Q: The target is a DUF5655 domain-containing protein from Desulfovibrio: MNNSQQEFEAFLQAWEEDQLKLKPYCLKLYETLKQNQQIIFDYKARPNVSYSLRASFTQAKGKFSSRPLFVLLDIIDDEPESRWLSVCFYADMINDQDELGDFVPKGLLGEDALCFNLDEENANLLEYVVKRLNEAINNAK

The starting antibody Fv, numbered sequentially along each chain, is: VH: QVQLQESGPGLVAPSQSLSITCTVSGFSLTDYIVNWVRQPPGKGLEWLGMISYDGSIYYNSALKSRLSISKDNSKSQVFLKMNSLHTDDTARYYCARNRRLGMDYWGQGTTVTVSS VL: DIVLTQSPASLSASVGETVTITCRASGNIDFYVAWYQQKQGKSPQLLVYYASRLADGVPSRFSGSGSGTQYSLKINSLQPDDFGSYYCQHADTPATFGGGTKLEIK

Predicted structure:
């Protein structure tokens, strides 16, 4: 576990339960990523703004191996009782069949993105995003 | 019913100090960040600084030496003070609330003229 | 502090046209960009936050895009009510505004 991962876990431990109750959603996404030991993390804290976690593979070999990440998880923190999550993928790494993501032209490091916003209690959306996360993991290998 | 209202002096002499009060309603200052933004006549918006829900304060680096931001959570008031005024400080002064990394509610602004 | 350069500084367009306003940052600002509309004599109004999310009540003909140092606001099917000034903002600590773009009817 690198320094970024340790710092992110410390942030998670310090996160008190809030009104939106989205900490369990963040934990679910993180635990999904953490199950694959080849995934490494780059974490940046911006207190009062956001806490960002990027995931990549240590030795990616597929057609997307030149990308510096395969998913961005952003926790927005300018409203402490209502932290919300953005989960961004490259648009060509997932199949957003139900069109629940926001398509963002050039939105991820100059390439098209699909971003999902977890900003209210919605267990069905979380489950949908976890499936997209697993697609991205498989495609990023 | 979120509202912000600025109240300031109107006219101030150069070299003096400016004090503006932002009174908020419909939300708690312990839950939201409030920004100060100004706009000189005919010109663009300039961010001055902010005070966070936790009391942290951030300033525009070019103006930091002349600015002071504070708040009183129990009175729902945010305060801006600017020292050593120049005529270039003539502007409309706004307070604005942050939500989801955007300033979603703005006051109507108060005009301050710095003139002899 | 990050410097935001908006272009163009002014723009004339006809109703029904599609226009794009750009905002270039002096360094990487990730997704922390908001866009505002300001009509003459009024307070600014939030259009877009987090680079691409529409604020409540904003018509879907507005869209935001970009990453890194390059960001855009697009207005499809321009309406008479869309004329005014537009500002991008880096939503960080410290924050900064772009210089603005004035959109006028042709």
């Amino acid at each position: 576990m690198n320094n970024s991962q340790q710092e992110f876990e410390a942030f998670l431990q310090a996160w008190e339960e809030d009104q939106l109750k989205l900490k369990p959603y963040c934990l679910k996404l993180y635990e999904t990523l953490k199950q694959n030991q080849q995934i490494i993390f780059d974490y940046k804290a911006r207190p009062n703004v956001s806490y960002s976690l990027r995931a990549s593979f240590t030795q990616a070999k597929g057609k997307f191996s030149s990308r510096p990440l395969f998913v961005l998880l952003d926790i927005i923190d300018d409203e402490p009782e209502s932290r919300w999550l953005s989960v961004c993928f490259y648009a060509d790494m997932i199949n957003d069949q139900d069109e629940l993501g926001d398509f963002v032209p050039k939105g991820l490091l100059g390439e098209d993105a699909l971003c999902f916003n977890l900003d209210e209690e919605n267990a069905n959306l979380l489950e949908y995003v976890v499936k997209r996360l697993n697609e991205a993991i498989n495609n990023a290998k | 019913q979120v509202q912000l209202q600025e109240s300031g002096p109107g006219l101030v002499a150069p070299s003096q100090s400016l004090s503006i009060t932002c009174t908020v309603s419909g939300f708690s200052l312990t839950d939201y960040i409030v920004n100060w933004v100004r706009q000189p006549p005919g010109k663009g918006l300039e961010w001055l600084g902010m005070i966070s829900y936790d009391g942290s304060i951030y300033y525009n680096s070019a103006l930091k030496s002349r600015l002071s931001i504070s708040k009183d959570n129990s009175k729902s008031q945010v305060f801006l003070k600017m020292n050593s005024l120049h005529t270039d400080d003539t502007a409309r002064y706004y307070c604005a609330r942050n939500r989801r990394l955007g300033m979603d509610y703005w006051g109507q602004g108060t005009t301050v003229t710095v003139s002899s | 502090d990050i410097v935001l350069t908006q272009s163009p500084a002014s723009l004339s367009a006809s109703v029904g046209e599609t226009v794009t306003i750009t905002c270039r940052a002096s360094g990487n600002i990730d997704f922390y960009v908001a866009w505002y509309q300001q009509k003459q004599g009024k307070s600014p109004q939030l259009l877009v936050y987090y680079a691409s999310r529409l604020a409540d009540g904003v018509p879907s003909r507005f869209s935001g895009s970009g990453s890194g140092t390059q960001y855009s606001l697009k207005i499809n099917s321009l309406q008479p009510d869309d004329f005014g000034s537009y500002y991008c903002q880096h939503a960080d600590t410290p924050a900064t505004f772009g210089g603005g773009t004035k959109l006028e009817i042709k």

A: All structures and binding effects here are computed estimates, untested by experiment.

Q: The first step is light-chain Y50R. Tyr50 hydrogen-bonds to target Asp74 and lies against Ile76, Trp84 and Ser86. Is predicted binding tighter or looser?

A: Much looser, with no reliable docking. Arginine could pair with aspartate, but probably cannot replace a flat ring on this partly hydrophobic strand surface.

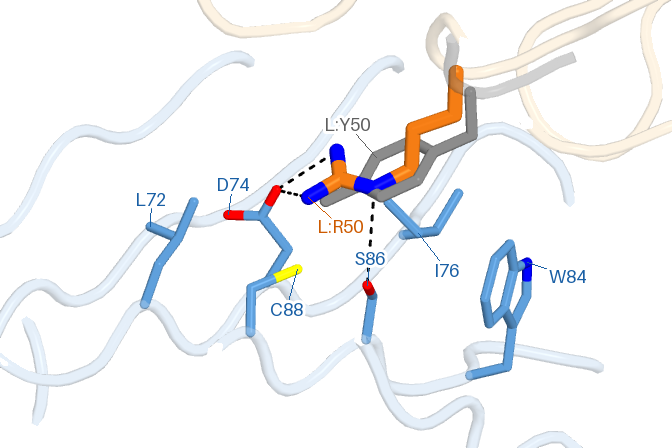
Light-chain Y50R near target Asp74 and Trp84, with the old side chain gray, the new orange and target residues blue. Here and below, any dashes link polar atoms that lie close in one sampled model; a bond that most other predictions lack is treated as absent in the text.

Q: Next come heavy-chain T30I and light-chain Y32W, R53G and D92K. Tyr32 hydrogen-bonds to target Arg46, Ser50, Ser52 and Asp74; Arg53 binds Asn117 and Asp119. Thr30 and Asp92 only graze the target. Would these tighten or loosen the modeled grip?

A: Loosen it greatly, leaving no dependable pose. Losing the tyrosine hydroxyl, deleting a salt bridge and placing lysine near target Arg46 could each contribute.

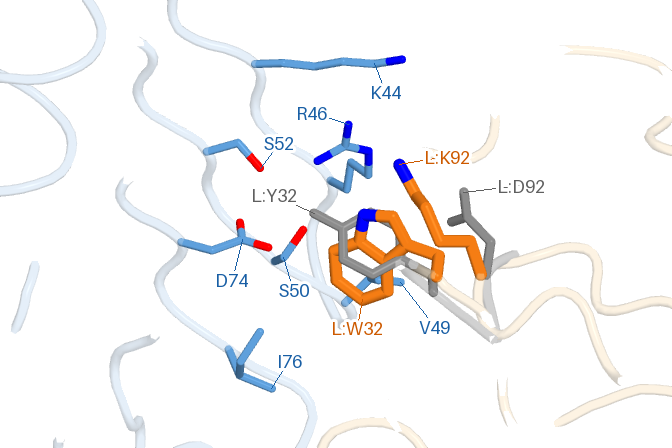
Light-chain Y32W and D92K, overlaid on the earlier pose, near target Arg46 and Asp74.

Q: Take light-chain D30L, F31Q and Y50N. Asp30 pairs with target Arg46 and Arg54, Phe31 touches Leu72 and Gly107, and Tyr50 covers Ile76 and Trp84. Does the predicted hold become firmer?

A: No, far weaker, and the placement is uncertain. Removing a charge and two aromatic rings together plausibly strips away too much support.

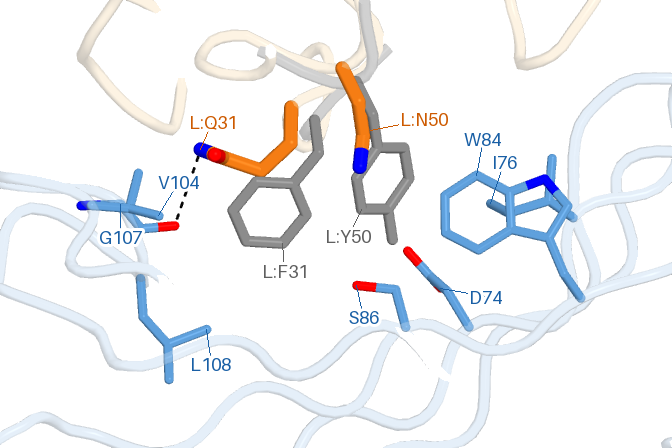
Light-chain Y50N and F31Q near target Trp84 and Gly107.

Q: Now heavy-chain D31S and S52A, with light-chain F31L. Asp31 skims the target loop from Asp78 to Glu81, Ser52 hydrogen-bonds to Asn48, and Phe31 meets Leu72 and Gly107. True or false: predicted binding weakens.

A: False; it strengthens, making this the working design. Ser31 still skims the loop, Leu31 keeps Gly107, and heavy-chain Ala52, Ile33 and Tyr58 rest against target Asn48. Removing a negative charge beside an acidic loop may help, though no mutation is isolated.

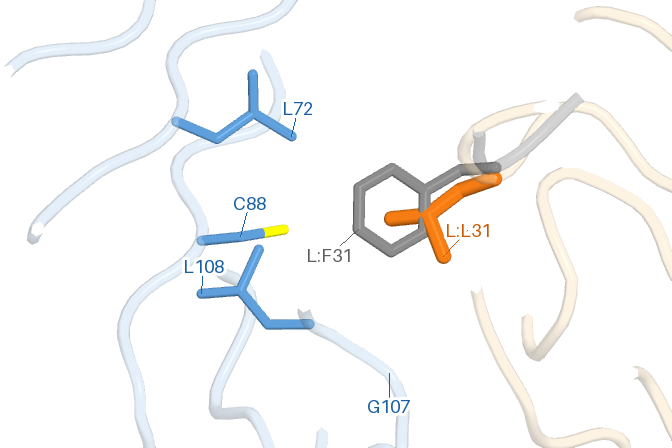
Light-chain F31L near target Leu72 and Gly107.

Q: Consider heavy-chain Y53R, D54H and L101M, with light-chain L31P. Tyr53 hydrogen-bonds to target Asn48 and Asp77, Asp54 to Asn48; Leu101 contacts Val49, Ile76 and Asp78, and Leu31 touches Gly107. Is modeled binding enhanced?

A: No, sharply diminished, without a trustworthy pose. Losing the ring at the target's loops may hurt, as may proline's backbone constraint.

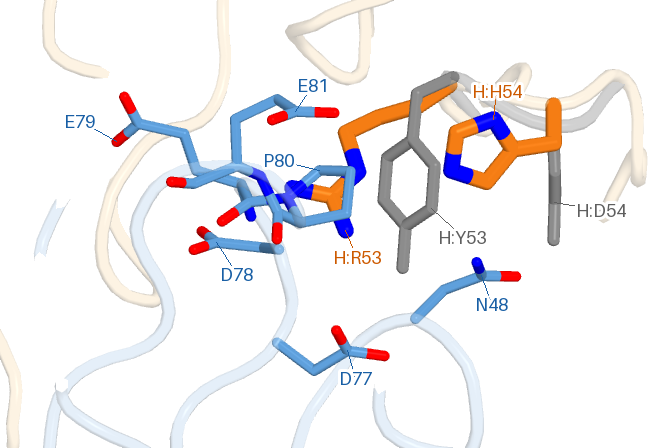
Heavy-chain Y53R and D54H, overlaid on the earlier pose, near target Asn48 and Asp77.

Q: Light-chain Y50V replaces the tyrosine now hydrogen-bonding to target Asp74 and Ser86 beside Trp84. Tighter or looser in the prediction?

A: Far looser. Valine makes no lasting target contact. It is hydrophobic, but apparently too short to cover this surface, and it has no hydroxyl.

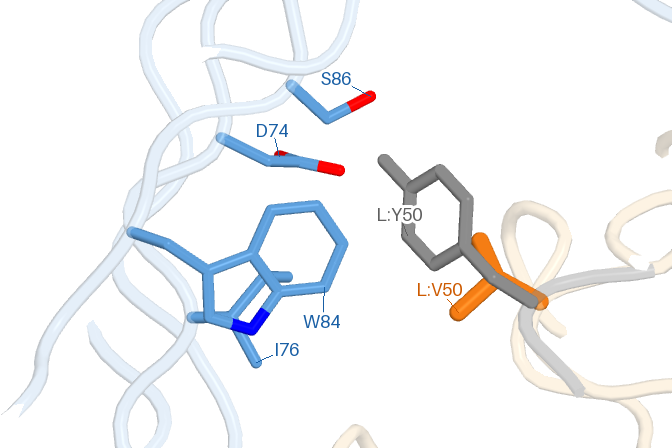
Light-chain Y50V near target Asp74, Ile76, Trp84 and Ser86.

Q: Heavy-chain Arg100 lies against target Trp84, forms a salt bridge with Asp119 and bonds to Asp78 through its backbone. Would R100F tighten or loosen the predicted grip?

A: Loosen it. Phenylalanine keeps the backbone bond and Trp84 contact but loses Asp119, suggesting that the positive charge matters here.

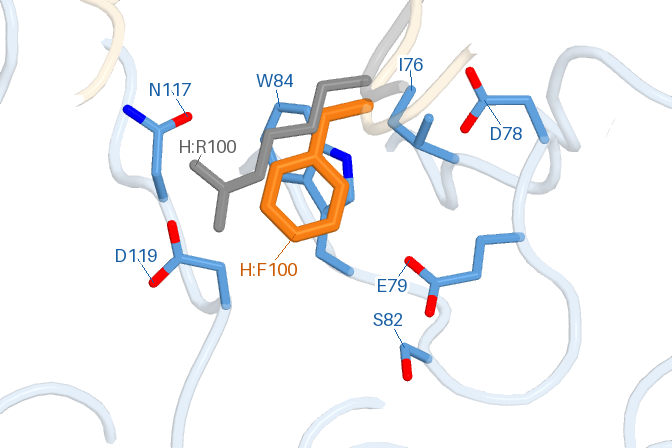
Heavy-chain R100F near target Asp78, Trp84 and Asp119.

Q: Light-chain Y32F removes the hydroxyl from the tyrosine bonding to target Arg46, Ser50, Ser52 and Asp74. Is the modeled hold firmer?

A: No, much weaker. The ring still meets Arg46 and Ser50, but those hydrogen bonds vanish. This polar patch seems to depend on the hydroxyl, which can both donate and accept.

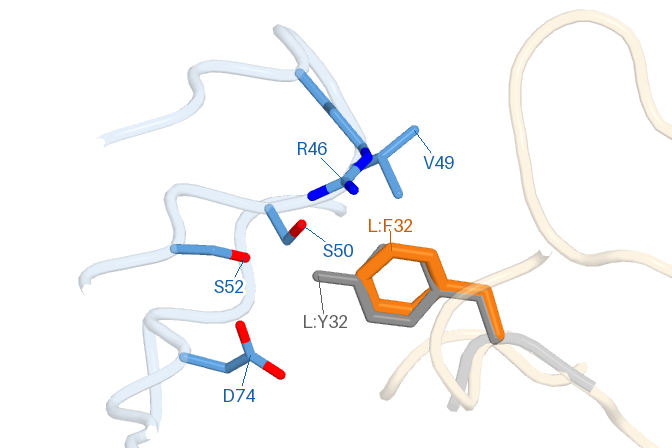
Light-chain Y32F near target Arg46, Ser50, Ser52 and Asp74.

Q: Next are heavy-chain Y53W and light-chain L31S and S52V. Tyr53 bonds to target Asn48 and Asp77, Leu31 touches Gly107, and Ser52 touches Val104. True or false: predicted binding weakens.

A: True. Tryptophan covers the same loops without those hydrogen bonds, Ser31 only brushes Gly107, and Val52 keeps Val104. Heavy-chain Asp54 also loses its bond to target Asn48. The missing polar contacts are a plausible cause.

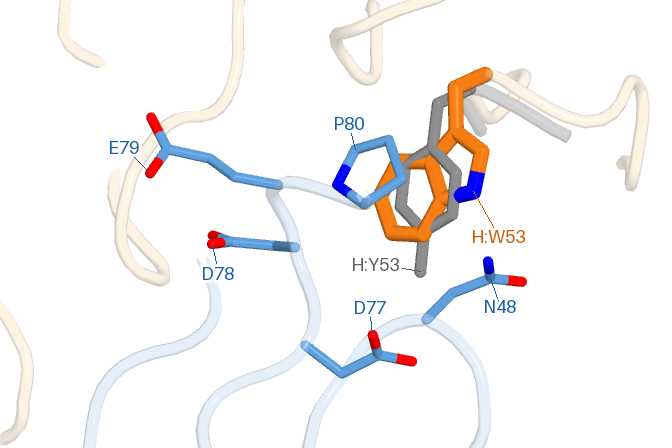
Heavy-chain Y53W near target Asn48, Asp77 and Pro80.

Q: Heavy-chain Arg99 forms a salt bridge with target Glu79. Does R99H enhance computed binding?

A: Yes, and it joins the working design. Histidine hydrogen-bonds to Glu79 and rests against it, while light-chain Leu31 slips from target Gly107. A compact ring may fit this loop better than a long, flexible side chain.

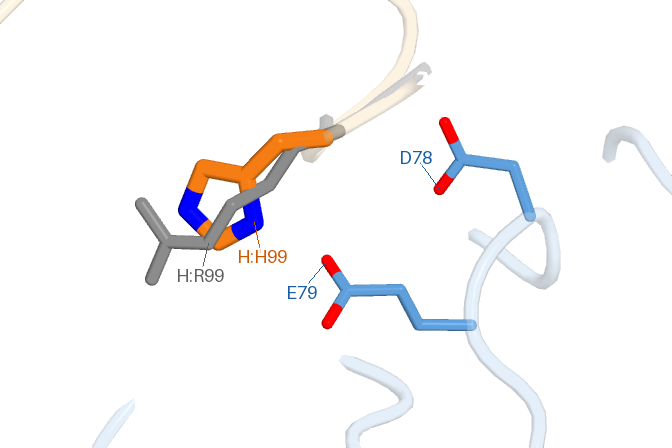
Heavy-chain R99H near target Asp78 and Glu79.

Q: Now heavy-chain Y32I, Y58H and N98L, with light-chain Y32D. The heavy-chain residues hydrogen-bond to target Glu79, Asn48 and Asp78, respectively; light-chain Tyr32 occupies the patch around Arg46 and Asp74. Tighter or looser, as modeled?

A: Much looser. His58 keeps its bond, but Ile32 loses contact and Leu98 merely grazes the target. Light-chain Asp32 pairs with Arg46 and bonds to Ser50, yet sits near negative Asp74. Repulsion and lost hydrogen bonds probably outweigh the new salt bridge.

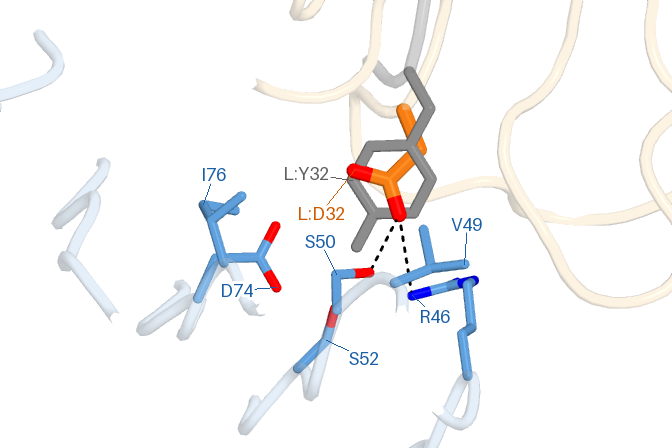
Light-chain Y32D near target Arg46, Ser50 and Asp74.

Q: Heavy-chain Asn98 hydrogen-bonds to target Asp78. Would N98T tighten or loosen the expected grip?

A: Loosen it. Threonine touches Asp78 without bonding, perhaps because its hydroxyl cannot reach as far as the amide. Heavy-chain Ser31 also loses a hydrogen bond to target Glu81.

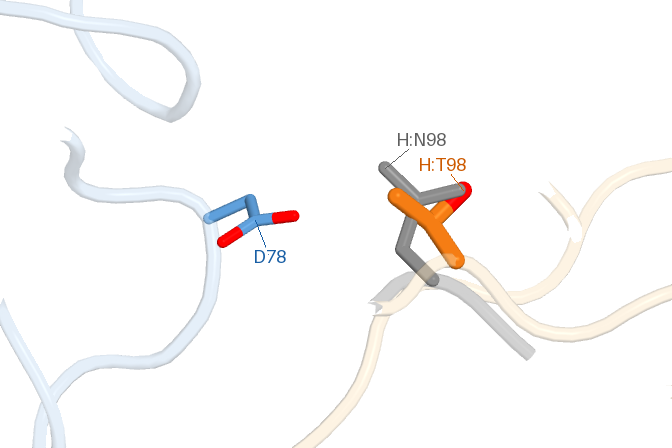
Heavy-chain N98T beside target Asp78.

Q: Take heavy-chain D54N with light-chain L31V, A51T and A91T. Asp54 bonds to target Asn48, Leu31 brushes Cys88 and Gly107, Ala91 skims Val49, and Ala51 has no stable contact. Is the predicted hold firmer?

A: Yes, and all four enter the working design. Asn54 keeps its bond, while the other three touch the target only lightly. Heavy-chain Tyr58 gains a bond to the target's Pro47 backbone, and light-chain Asp92 pairs with target Arg46. Light-chain Arg53 trades target Asp119 for Ser86. The benefit may be indirect, and no single mutation can claim it.

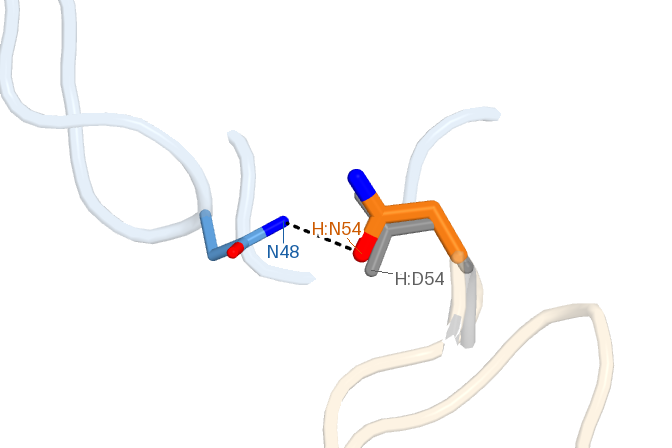
Heavy-chain D54N beside target Asn48.

Q: Consider heavy-chain Y32M, Y53D and L101I, with light-chain Y50L. The tyrosines bond to target Glu79, Asn48 and Asp77, and Asp74, respectively; Leu101 contacts Val49, Ile76 and Asp78. True or false: modeled binding weakens.

A: True, by a wide margin, and no convincing pose emerges. Three tyrosines disappear and an aspartate arrives beside the acidic loop, so several causes are plausible.

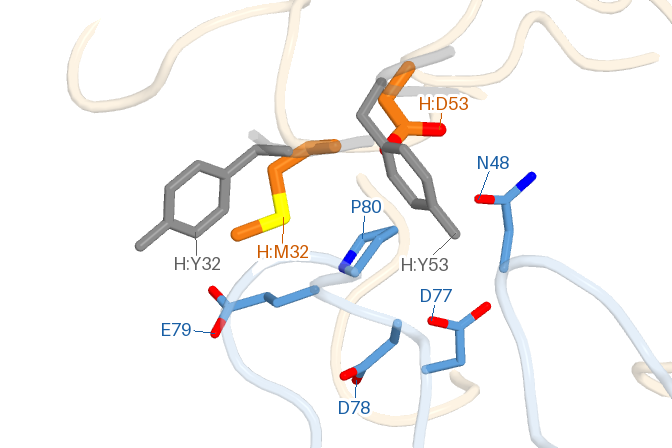
Heavy-chain Y53D and Y32M near target Asp77, Asp78 and Glu79.

Q: Next come heavy-chain H99K and light-chain Y32N and Y50E. His99 bonds to target Glu79, and both tyrosines to Asp74. Is predicted binding enhanced?

A: No, greatly diminished, with the docking unresolved. Both tyrosine rings are gone, and glutamate could repel Asp74. Lysine's own effect cannot be separated.

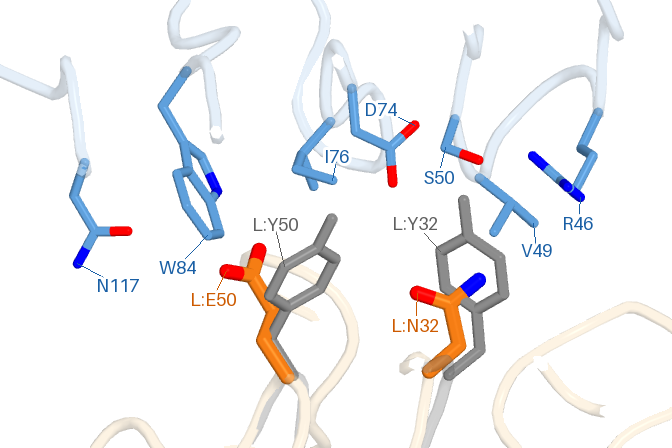
Light-chain Y50E and Y32N, overlaid on the earlier pose, near target Arg46, Asp74 and Trp84.

Q: Now heavy-chain N54H, N98H and H99R, with light-chain R53L. The heavy-chain residues bond to target Asn48, Asp78 and Glu79, respectively, and Arg53 to Ser86 and Asn117. Tighter or looser in the model?

A: Far looser. His54 only grazes Asn48, His98 loses contact, and Arg99 restores the Glu79 salt bridge. Leu53 lies against target Trp84 and Asn117 but cannot hydrogen-bond through its side chain. Losing polar contacts on both chains probably adds up.

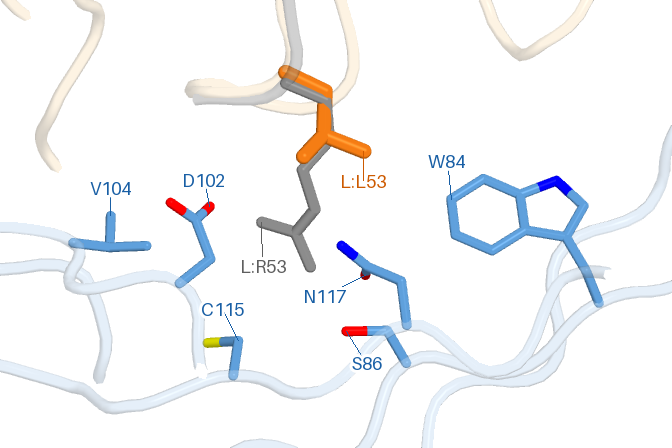
Light-chain R53L near target Trp84, Ser86 and Asn117.

Q: Take heavy-chain S31K and H99R, with light-chain Y32P. Ser31 skims the target's acidic loop, His99 bonds to Glu79, and Tyr32 to the patch around Arg46. Would these tighten or loosen the computed grip?

A: Loosen it. Lys31 and Arg99 form salt bridges with target Glu81 and Glu79, and light-chain Asp30 gains one with target Lys44, but Pro32 makes no sustained contact. The new pairs apparently cannot offset losing the tyrosine and histidine.

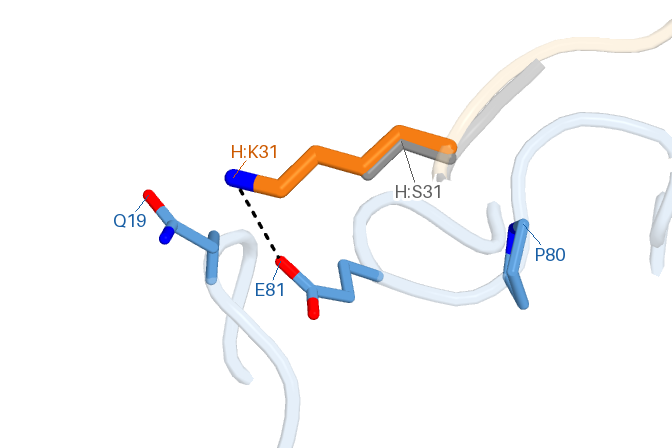
Heavy-chain S31K near target Pro80 and Glu81.

Q: Which design comes out best overall?

A: The working design from step 13, predicted to bind far better than the start, with a confidently modeled interface. It carries heavy-chain D31S, S52A, D54N and R99H, and light-chain F31V, A51T and A91T.

Its sequence is: VH: QVQLQESGPGLVAPSQSLSITCTVSGFSLTSYIVNWVRQPPGKGLEWLGMIAYNGSIYYNSALKSRLSISKDNSKSQVFLKMNSLHTDDTARYYCARNHRLGMDYWGQGTTVTVSS VL: DIVLTQSPASLSASVGETVTITCRASGNIDVYVAWYQQKQGKSPQLLVYYTSRLADGVPSRFSGSGSGTQYSLKINSLQPDDFGSYYCQHTDTPATFGGGTKLEIK

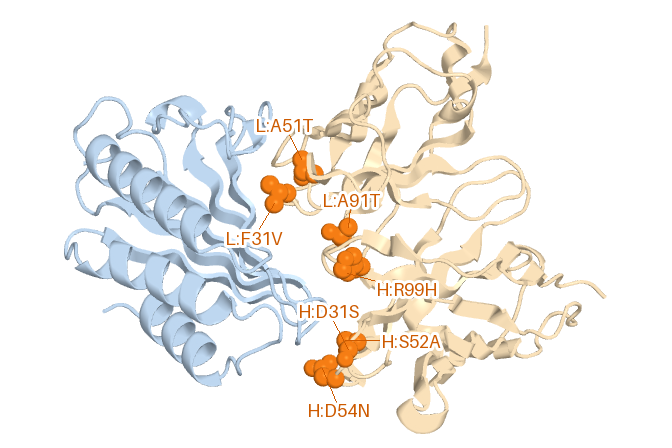
The final complex, with the target pale blue, the binder pale orange and side chains differing from the start as orange spheres.

Q: What does this target want from a binder?

A: On the target's strands, the predictions favor tyrosines at light-chain 32 and 50. The first supplies a hydroxyl to Arg46, Ser50, Ser52 and Asp74; the second bonds to Asp74 while covering Ile76 and Trp84.

At the acidic loop, they favor well-placed hydrogen-bond donors: heavy-chain Asn98 for target Asp78 and His99 for Glu79. Heavy-chain Arg100 adds a positive charge for target Asp119. With less direct evidence, they support heavy-chain Tyr53 between target Asn48 and Asp77, hydrophobic heavy-chain Leu101 against target Val49 and Ile76, and light-chain Arg53 at target Ser86 and Asn117.

Small, uncharged residues are tolerated at heavy-chain 31, 52 and 54 and light-chain 31. The predictions argue against replacing either key light-chain tyrosine, adding negative charge near target Asp74 or the acidic loop, and assuming that a salt bridge outperforms a well-fitted hydrogen bond.